The target was holo-[acyl-carrier-protein] synthase from Chloroflexota, an enzyme that transfers phosphopantetheine from coenzyme A to acyl carrier protein. The site was a hydrophobic patch between helices, bordered by basic side chains, a strand and a glycine-rich loop.

Target sequence, possibly one domain of the protein: MKIASGVDLVEIERFESALSRHGNRLLERVFTTAELEEAGNHPASLAARFAAKEAVAKALGTGIGPVSWREIEIRRGSARQPLLSLHGAAAQLSADLGLVHWSISLSHSQETAVAVAFAVGD

Starting minibinder, 91 residues: SDEEFLEEFELALEMIDPDDNEALAMLRNRLHGYARRMVRRVGRRDRRRARRYKRHLRRIFRLLREAIEGDPEAFDELHDAIDDLREAVRQ

The two are predicted to dock like this:
Amino acid sequence: MKIASGVDLVEIERFESALSRHGNRLLERVFTTAELEEAGNHPASLAARFAAKEAVAKALGTGIGPVSWREIEIRRGSARQPLLSLHGAAAQLSADLGLVHWSISLSHSQETAVAVAFAVGD
Amino acid sequence: SDEEFLEEFELALEMIDPDDNEALAMLRNRLHGYARRMVRRVGRRDRRRARRYKRHLRRIFRLLREAIEGDPEAFDELHDAIDDLREAVRQ
Repeated sequence: MKIASGVDLVEIERFESALSRHGNRLLERVFTTAELEEAGNHPASLAARFAAKEAVAKALGTGIGPVSWREIEIRRGSARQPLLSLHGAAAQLSADLGLVHWSISLSHSQETAVAVAFAVGD
Repeated sequence: SDEEFLEEFELALEMIDPDDNEALAMLRNRLHGYARRMVRRVGRRDRRRARRYKRHLRRIFRLLREAIEGDPEAFDELHDAIDDLREAVRQ
């Protein structure tokens, strides 16, 4: 049995500062169109999704680089629950590591966004 | 490209918590793998340029080590050090 986990905290003000400096370039580099539509222009929601991407990358053991932010997609289910979809190199790495089942959770306060990611495999 | 890699690296650095040692260590490892390939590739054709890149990279790795050890001033200096390497790559 294989178990992997990752956790990430993002200061929302720090995320907002990066967004202010880079604008749409940051949004397009980090998020899919679907993610932007679901999160809207809410910095806390975007920061939480960024934290989730970082948490998943930590669970994969690489961080961002070998896998990209857009390959770790955080969608919203019909009950508004977060749903993880892995694409490209991220999906391949997950398969190579034998990580089959993923669970993520996101939350935020006024100042901080947090996400956790867990993966297990047979 | 080298410029695209460094741009993404700097964006990641801007958004992570300075106290997140795990995130910083992962960035260091990503840079280490890429930097070795970059210096070798450039060095096959231009040894002076490769030595220049190595000097910038050595500074960046020192600052990363110090930031992981908790030095907030080193974390602040990282952005400048990365910008300097990006400028050298554009030349």

On the target, the patch included Phe15, Ala18, Leu26, Phe50 and Trp69. Arg14, Arg21, His22, Arg25 and Arg29 lay around it, and Lys58 sat near the Gly61–Gly65 loop. The binder faced these with its first two helices and their connecting loop.

All structures and effects on binding described here came from prediction, not from laboratory measurement. Each step made replacements in the binder and was compared with the reference, the best design up to that point.

## Step 1: E8D and E14Y

With E8D and E14Y in helix 1, predicted binding was weaker. The binder's Glu8 had formed a salt bridge with target Arg29, while its Glu14 paired with target Arg21 and hydrogen-bonded to His22. The variant could not be placed reliably. Shortening one acid and removing the other may have disrupted these pairings.

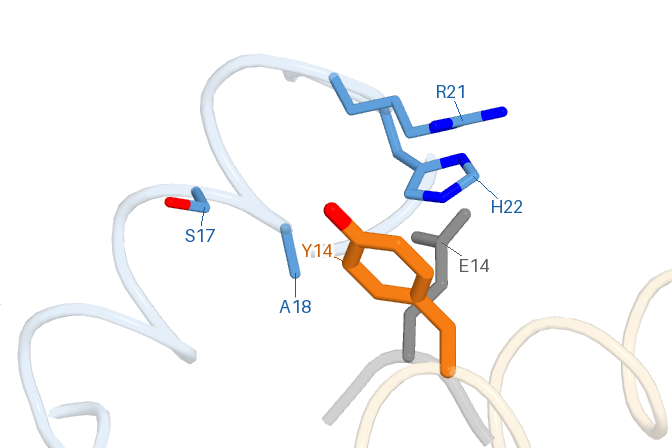
E14Y near target Ala18, Arg21 and His22, with the old side chain gray, the new one orange and target residues blue. Here and below, any dashes link polar atoms that lie close in one sampled model; the text counts only contacts that most of the models share.

## Step 2: L11E and M15E

The helix 1 pair L11E and M15E ranked worse. Binder Leu11 had rested against target His22, and Met15 against target Phe15, Ala18, Leu26, Phe50 and Trp69. No dependable pose emerged, plausibly because burying carboxylates in a hydrophobic patch is costly.

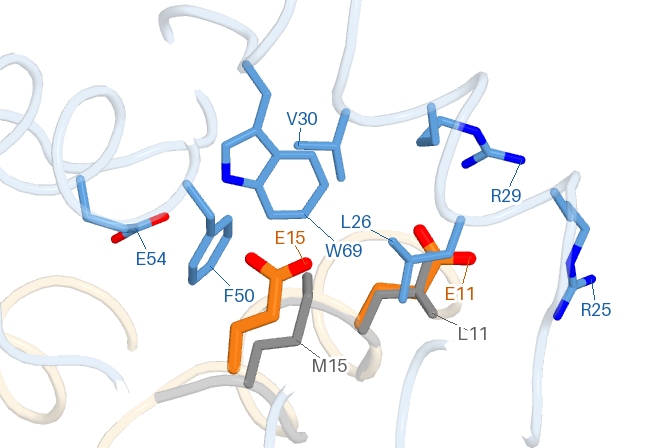
L11E and M15E, laid onto the earlier design's pose, near target Leu26, Arg29, Phe50 and Trp69.

## Step 3: E22F and V39I

E22F and V39I, both in helix 2, left predicted binding essentially unchanged. The binder's Phe22 lay against target Lys58 as the glutamate had, and position 39 made no lasting contact either way. Helix 1 gained some contacts while its Met15 lost others. Neither replacement was kept.

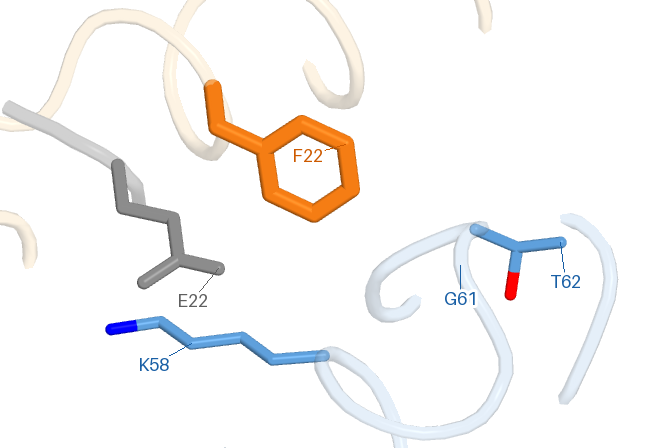
E22F beside target Lys58, Gly61 and Thr62.

## Step 4: L11Y and A23S

Combining L11Y and A23S gave a predicted gain. In helix 1, Tyr11 reached beyond target His22 to Leu26 and Arg29. In helix 2, Ser23 hydrogen-bonded to target Lys58, which alanine had only grazed. Either the larger ring or the new hydrogen bond could have helped, and both entered the reference.

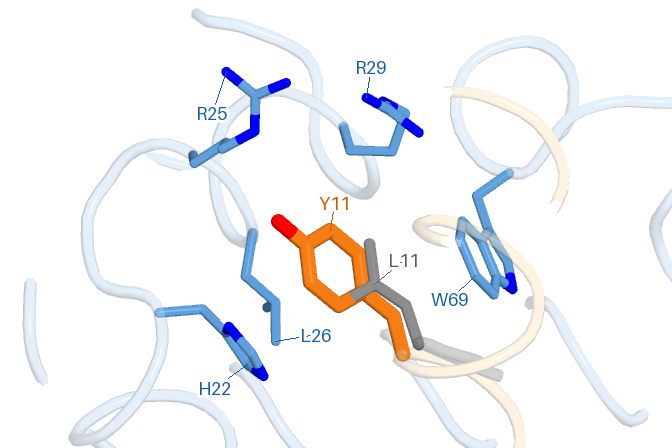
L11Y among target His22, Arg25, Leu26, Arg29 and Trp69.

## Step 5: L13M

After L13M, the design ranked about the same. Neither side chain at this helix 1 position engaged the target consistently, and leucine was retained.

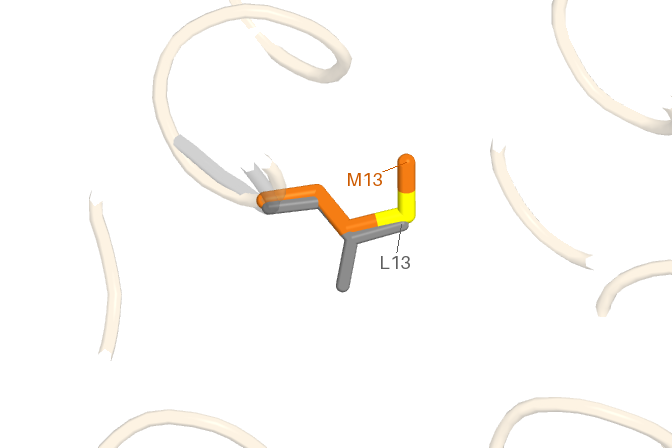
L13M, with no target residue close enough to be drawn.

## Step 6: Y11F

Y11F made predicted binding much stronger. Binder Phe11 kept the tyrosine's contacts with target His22 and Leu26, left Arg29, and reached Phe15, Ala18, Leu19, Phe50 and Trp69. Without a hydroxyl needing a polar partner, the ring could apparently settle into the hydrophobic patch. Nearby, binder Glu7 lost its salt bridge to target Arg25 but gained a hydrogen bond to His22. This became the reference.

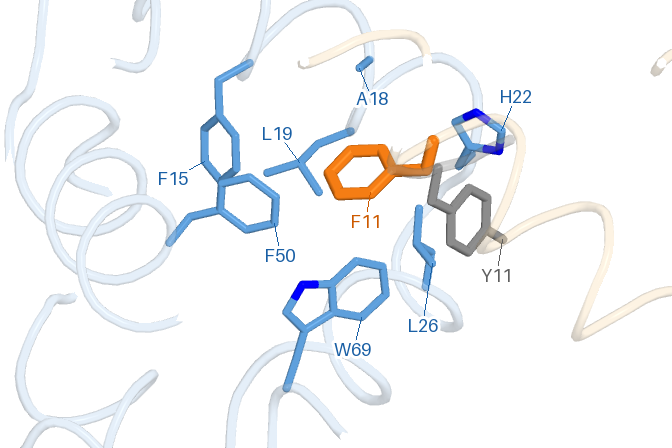
Y11F among target Phe15, Ala18, Leu19, His22, Leu26, Phe50 and Trp69.

## Step 7: M26Y and R30L

A large predicted loss followed M26Y and R30L in helix 2. Binder Met26 had lain against target Lys58, Thr62 and Gly63, whereas tyrosine met Ala57 and Thr62. Binder Arg30 had reached target Ile64 and Gly65, but leucine found no stable partner. Binder Phe11 also lost target Trp69. A looser hold on the loop was a likely cause.

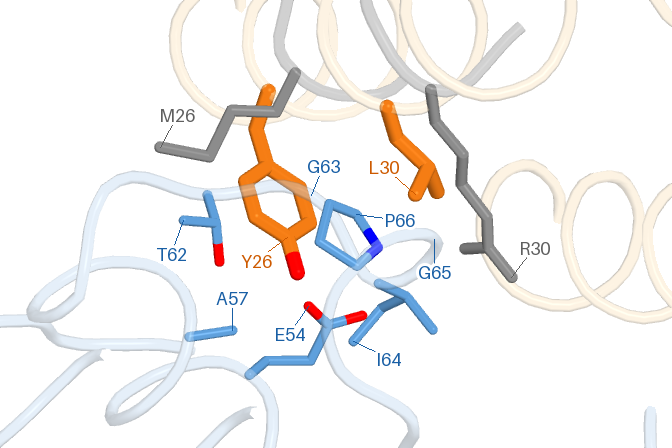
M26Y and R30L near target Ala57 and the loop from Thr62 to Pro66.

## Step 8: M15E and R30S

M15E with R30S was predicted to destabilize the complex greatly. Binder Glu15 hydrogen-bonded to target Arg14 through backbone, but put a charge against Phe15 and Phe50, where methionine had been. Binder Ser30 still met the target loop, at Gly63 and the Ile64 backbone. Binder Glu8 and Phe11 both lost target Trp69. The new hydrogen bonds seemingly could not offset the misplaced charge and lost packing.

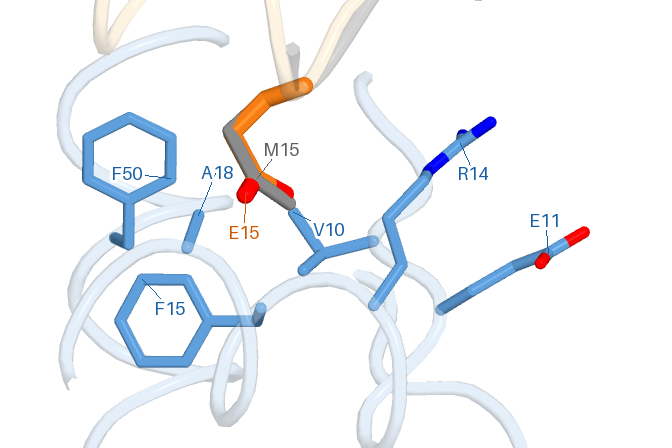
M15E near target Arg14, Phe15, Ala18 and Phe50.

## Step 9: E8K and M15F

The design carrying E8K and M15F ranked far worse. Its position on the target was uncertain. Lysine reversed the charge that had paired with target Arg29, and a rigid ring may have fitted less well than methionine against target Phe15 and Phe50. The two effects could not be separated.

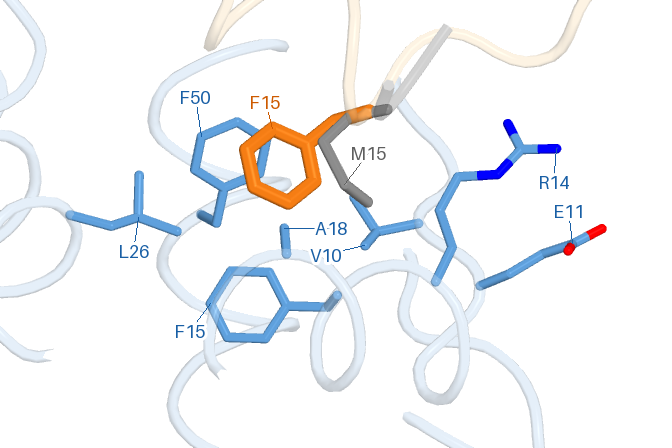
M15F near target Arg14, Phe15, Leu26 and Phe50.

## Step 10: E7N

On its own, E7N was expected to reduce affinity. Binder Glu7 had hydrogen-bonded to target His22 and formed a salt bridge with Arg29. The shorter, neutral asparagine only brushed His22, suggesting that reach, charge or both mattered on this basic rim.

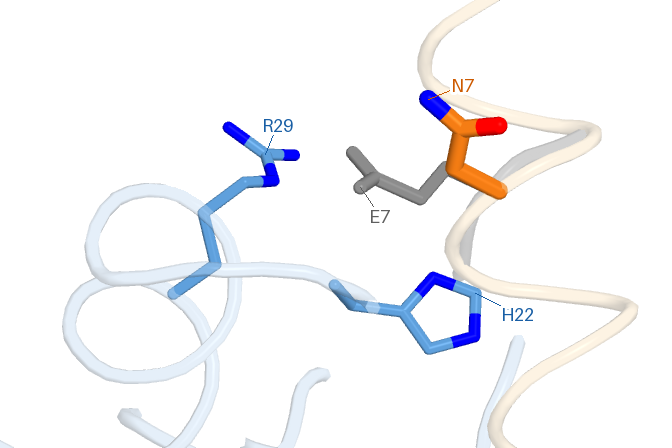
E7N near target His22 and Arg29.

## Step 11: F11T and R30Y

Predicted binding was much weaker with F11T and R30Y. Binder Thr11 hydrogen-bonded to target Arg29 and touched Trp69, but gave up the rest of the ring's contacts. Binder Tyr30 shifted along the target loop to Gly65 and Pro66, with a hydrogen bond to the Gly65 backbone. The binder's Met15 picked up target Ala18 and Leu26, yet probably could not make up for the missing ring.

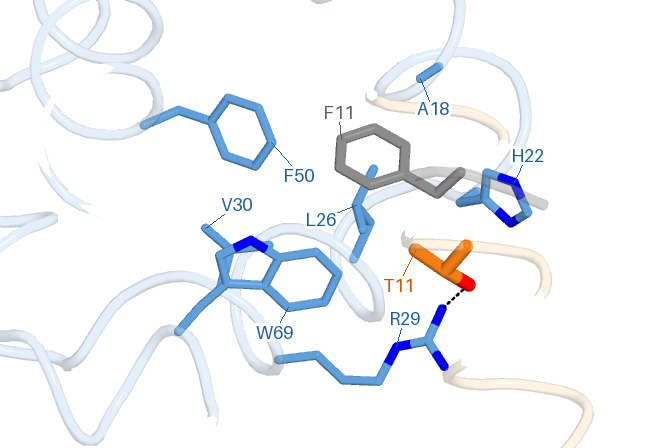
F11T near target His22, Leu26, Arg29, Phe50 and Trp69.

## Step 12: D17L and M26F

Together, D17L and M26F were expected to enhance affinity. In the binder's loop, Leu17 settled against target Glu11, replacing an acid that had sat near that like charge in the starting design. Binder Phe26 kept methionine's contacts with target Lys58, Thr62 and Gly63 and added Gly61. A flat ring may suit glycines, which leave backbone exposed. Binder Glu7 also regained target Arg25. Both replacements were carried forward, though their separate contributions were unknown.

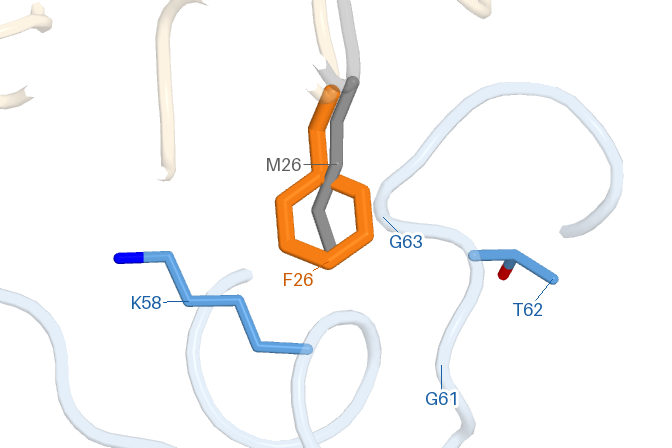
M26F against target Lys58, Gly61, Thr62 and Gly63.

## Step 13: E14K and R86N

E14K and R86N brought a large predicted loss. No trustworthy binding mode was found. Binder Glu14 had paired with target Arg21 and His22, while Arg86 in helix 4 had only skimmed His22. Charge reversal beside Arg21 was therefore the likelier cause.

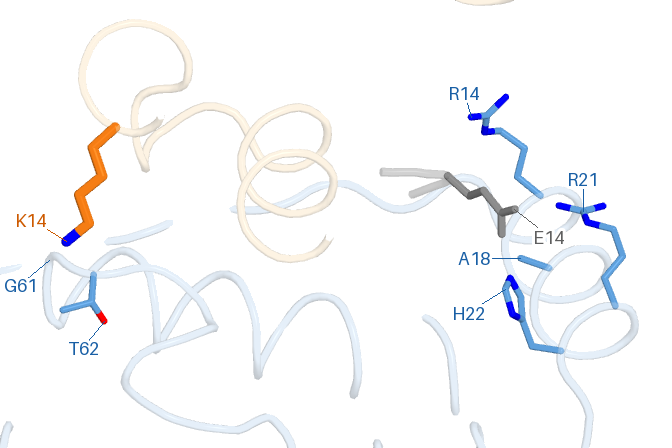
E14K, laid onto the earlier design's pose, near target Arg14, Ala18, Arg21 and His22.

## Step 14: E8R and E22Q

With E8R and E22Q, the design ranked far worse. Binder Arg8 still touched target Trp69, but faced Arg29 with a like charge instead of a salt bridge, and binder Glu4 lost contact with Arg29. In helix 2, Gln22 leaned on target Lys58, which also gained a salt bridge from binder Asp20. Repulsion at Arg29 probably outweighed those additions.

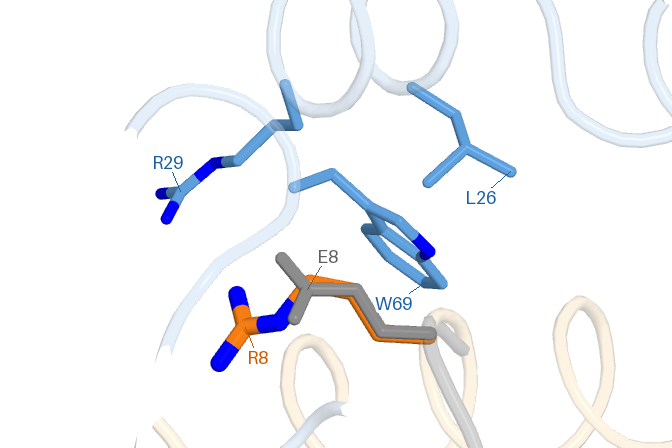
E8R near target Leu26, Arg29 and Trp69.

## Step 15: M15Q and F26E

M15Q and F26E were expected to reduce affinity sharply. Binder Gln15 placed a polar amide against target Phe15 and Phe50. Binder Glu26 touched target Ala57 and Lys58 but left the Gly61–Gly63 stretch. Binder Phe11 and Leu17 also lost target Trp69 and Glu11, respectively. Both replaced positions appeared better served by nonpolar side chains.

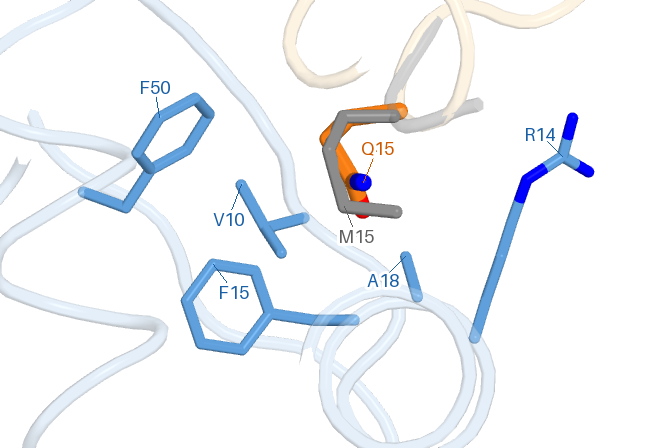
M15Q near target Arg14, Phe15, Ala18 and Phe50.

## Step 16: F11V and R30A

The pair F11V and R30A made predicted binding far weaker. Binder Val11 retained target His22, Leu26 and Phe50 but missed Phe15, Ala18, Leu19 and Trp69. Binder Ala30 hardly reached the target loop. Both side chains were presumably too small to fill the space vacated.

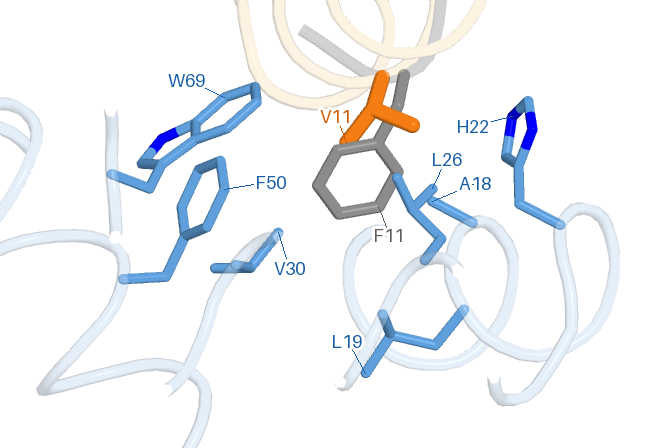
F11V near target His22, Leu26, Phe50 and Trp69.

## Step 17: R30K and R86Q

R30K with R86Q was predicted to destabilize the complex substantially. Binder Lys30 kept the charge but lost hold of target Ile64 and Gly65, and Gln86 gave up a marginal contact with target His22. Binder Glu7 lost its bonds to target His22 and Arg25, although binder Arg65 gained a salt bridge to target Glu54. Arginine's flat guanidinium group may lie against the loop in a way lysine cannot.

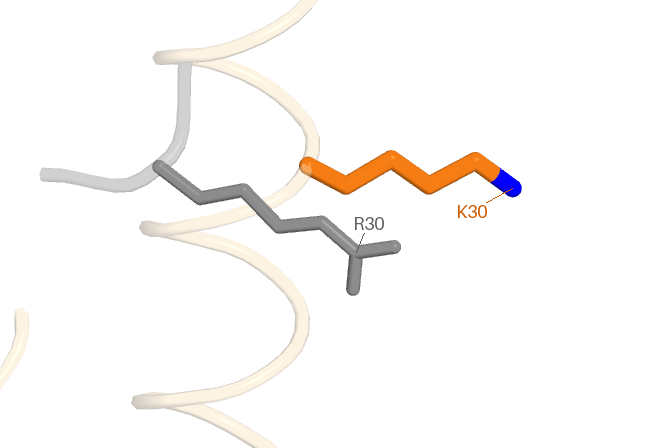
R30K, with the old binder laid onto the new pose and no target residue close enough to be drawn.

## Step 18: E8H and E14Y

For E8H and E14Y, the result was a large predicted loss. The model gave no reliable arrangement of the complex. The binder no longer had the carboxylates that had paired with target Arg29 and Arg21, and aromatic rings were probably poor substitutes.

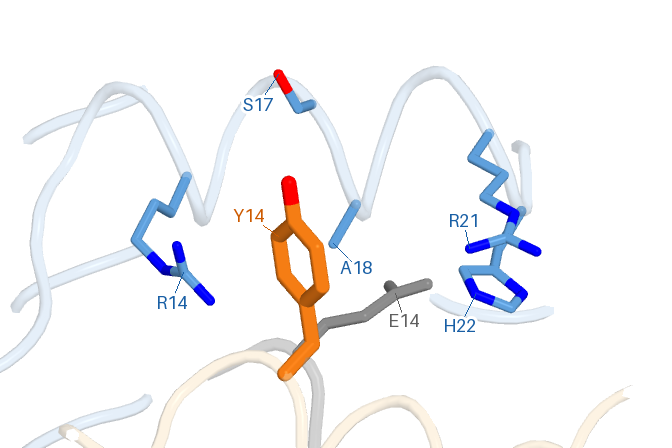
E14Y near target Arg14, Ala18, Arg21 and His22.

## Step 19: E7G and E14T

E7G plus E14T ranked far worse. Binder Gly7 lost the bonds to target His22 and Arg25. Binder Thr14 kept a backbone hydrogen bond to target Arg14 but lost Ala18, Arg21 and His22. Removing both acids likely loosened the grip on the rim, and glycine may also have weakened helix 1.

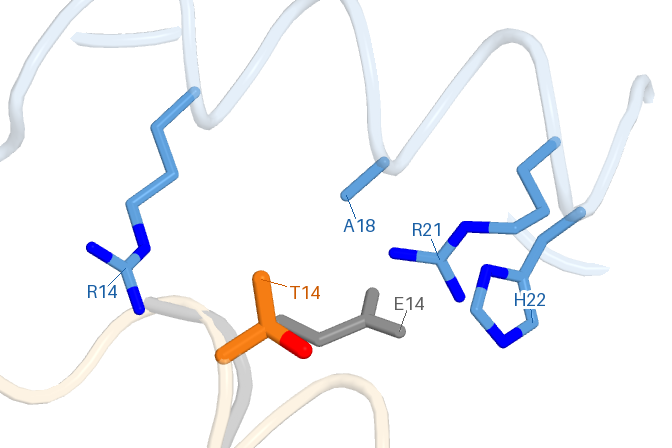
E14T near target Arg14, Ala18, Arg21 and His22.

## The final design

The best design was the reference from step 12, which differed from the start by L11F, D17L, A23S and M26F. Its predicted binding was much stronger than the starting design's, and its interface was modelled with confidence.

Final sequence: SDEEFLEEFEFALEMILPDDNESLAFLRNRLHGYARRMVRRVGRRDRRRARRYKRHLRRIFRLLREAIEGDPEAFDELHDAIDDLREAVRQ

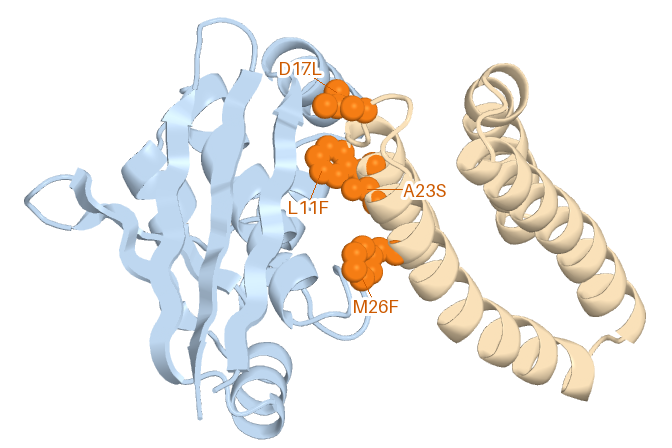
The final complex, with the target pale blue, the binder pale orange and side chains that differ from the start as orange spheres.

## What the target favored

The predictions favored a hydrophobic center on helix 1. The clearest case was binder Phe11, filling the patch formed by target Phe15, Ala18, Leu19, Leu26, Phe50 and Trp69. Beside it, the better designs kept a flexible, nonpolar Met15 against target Phe15 and Phe50, and Ala12 against Trp69.

Around that center, the predictions favored glutamates: binder Glu4 and Glu8 at target Arg29, Glu7 at His22 and Arg25, and Glu14 at Arg21 and His22. On the other flank, they favored binder Leu17 against target Glu11, Ser23 hydrogen-bonded to Lys58, Phe26 over Gly61–Gly63, and Arg30 along Ile64 and Gly65. Only positions 7 and 11 among these were changed alone, so the other preferences were less certain.

In the predictions, the features to avoid were small or polar side chains at binder position 11, polar ones at 15 and 26, positive charge at 8 or 14, removal of the rim glutamates and loss of Arg30.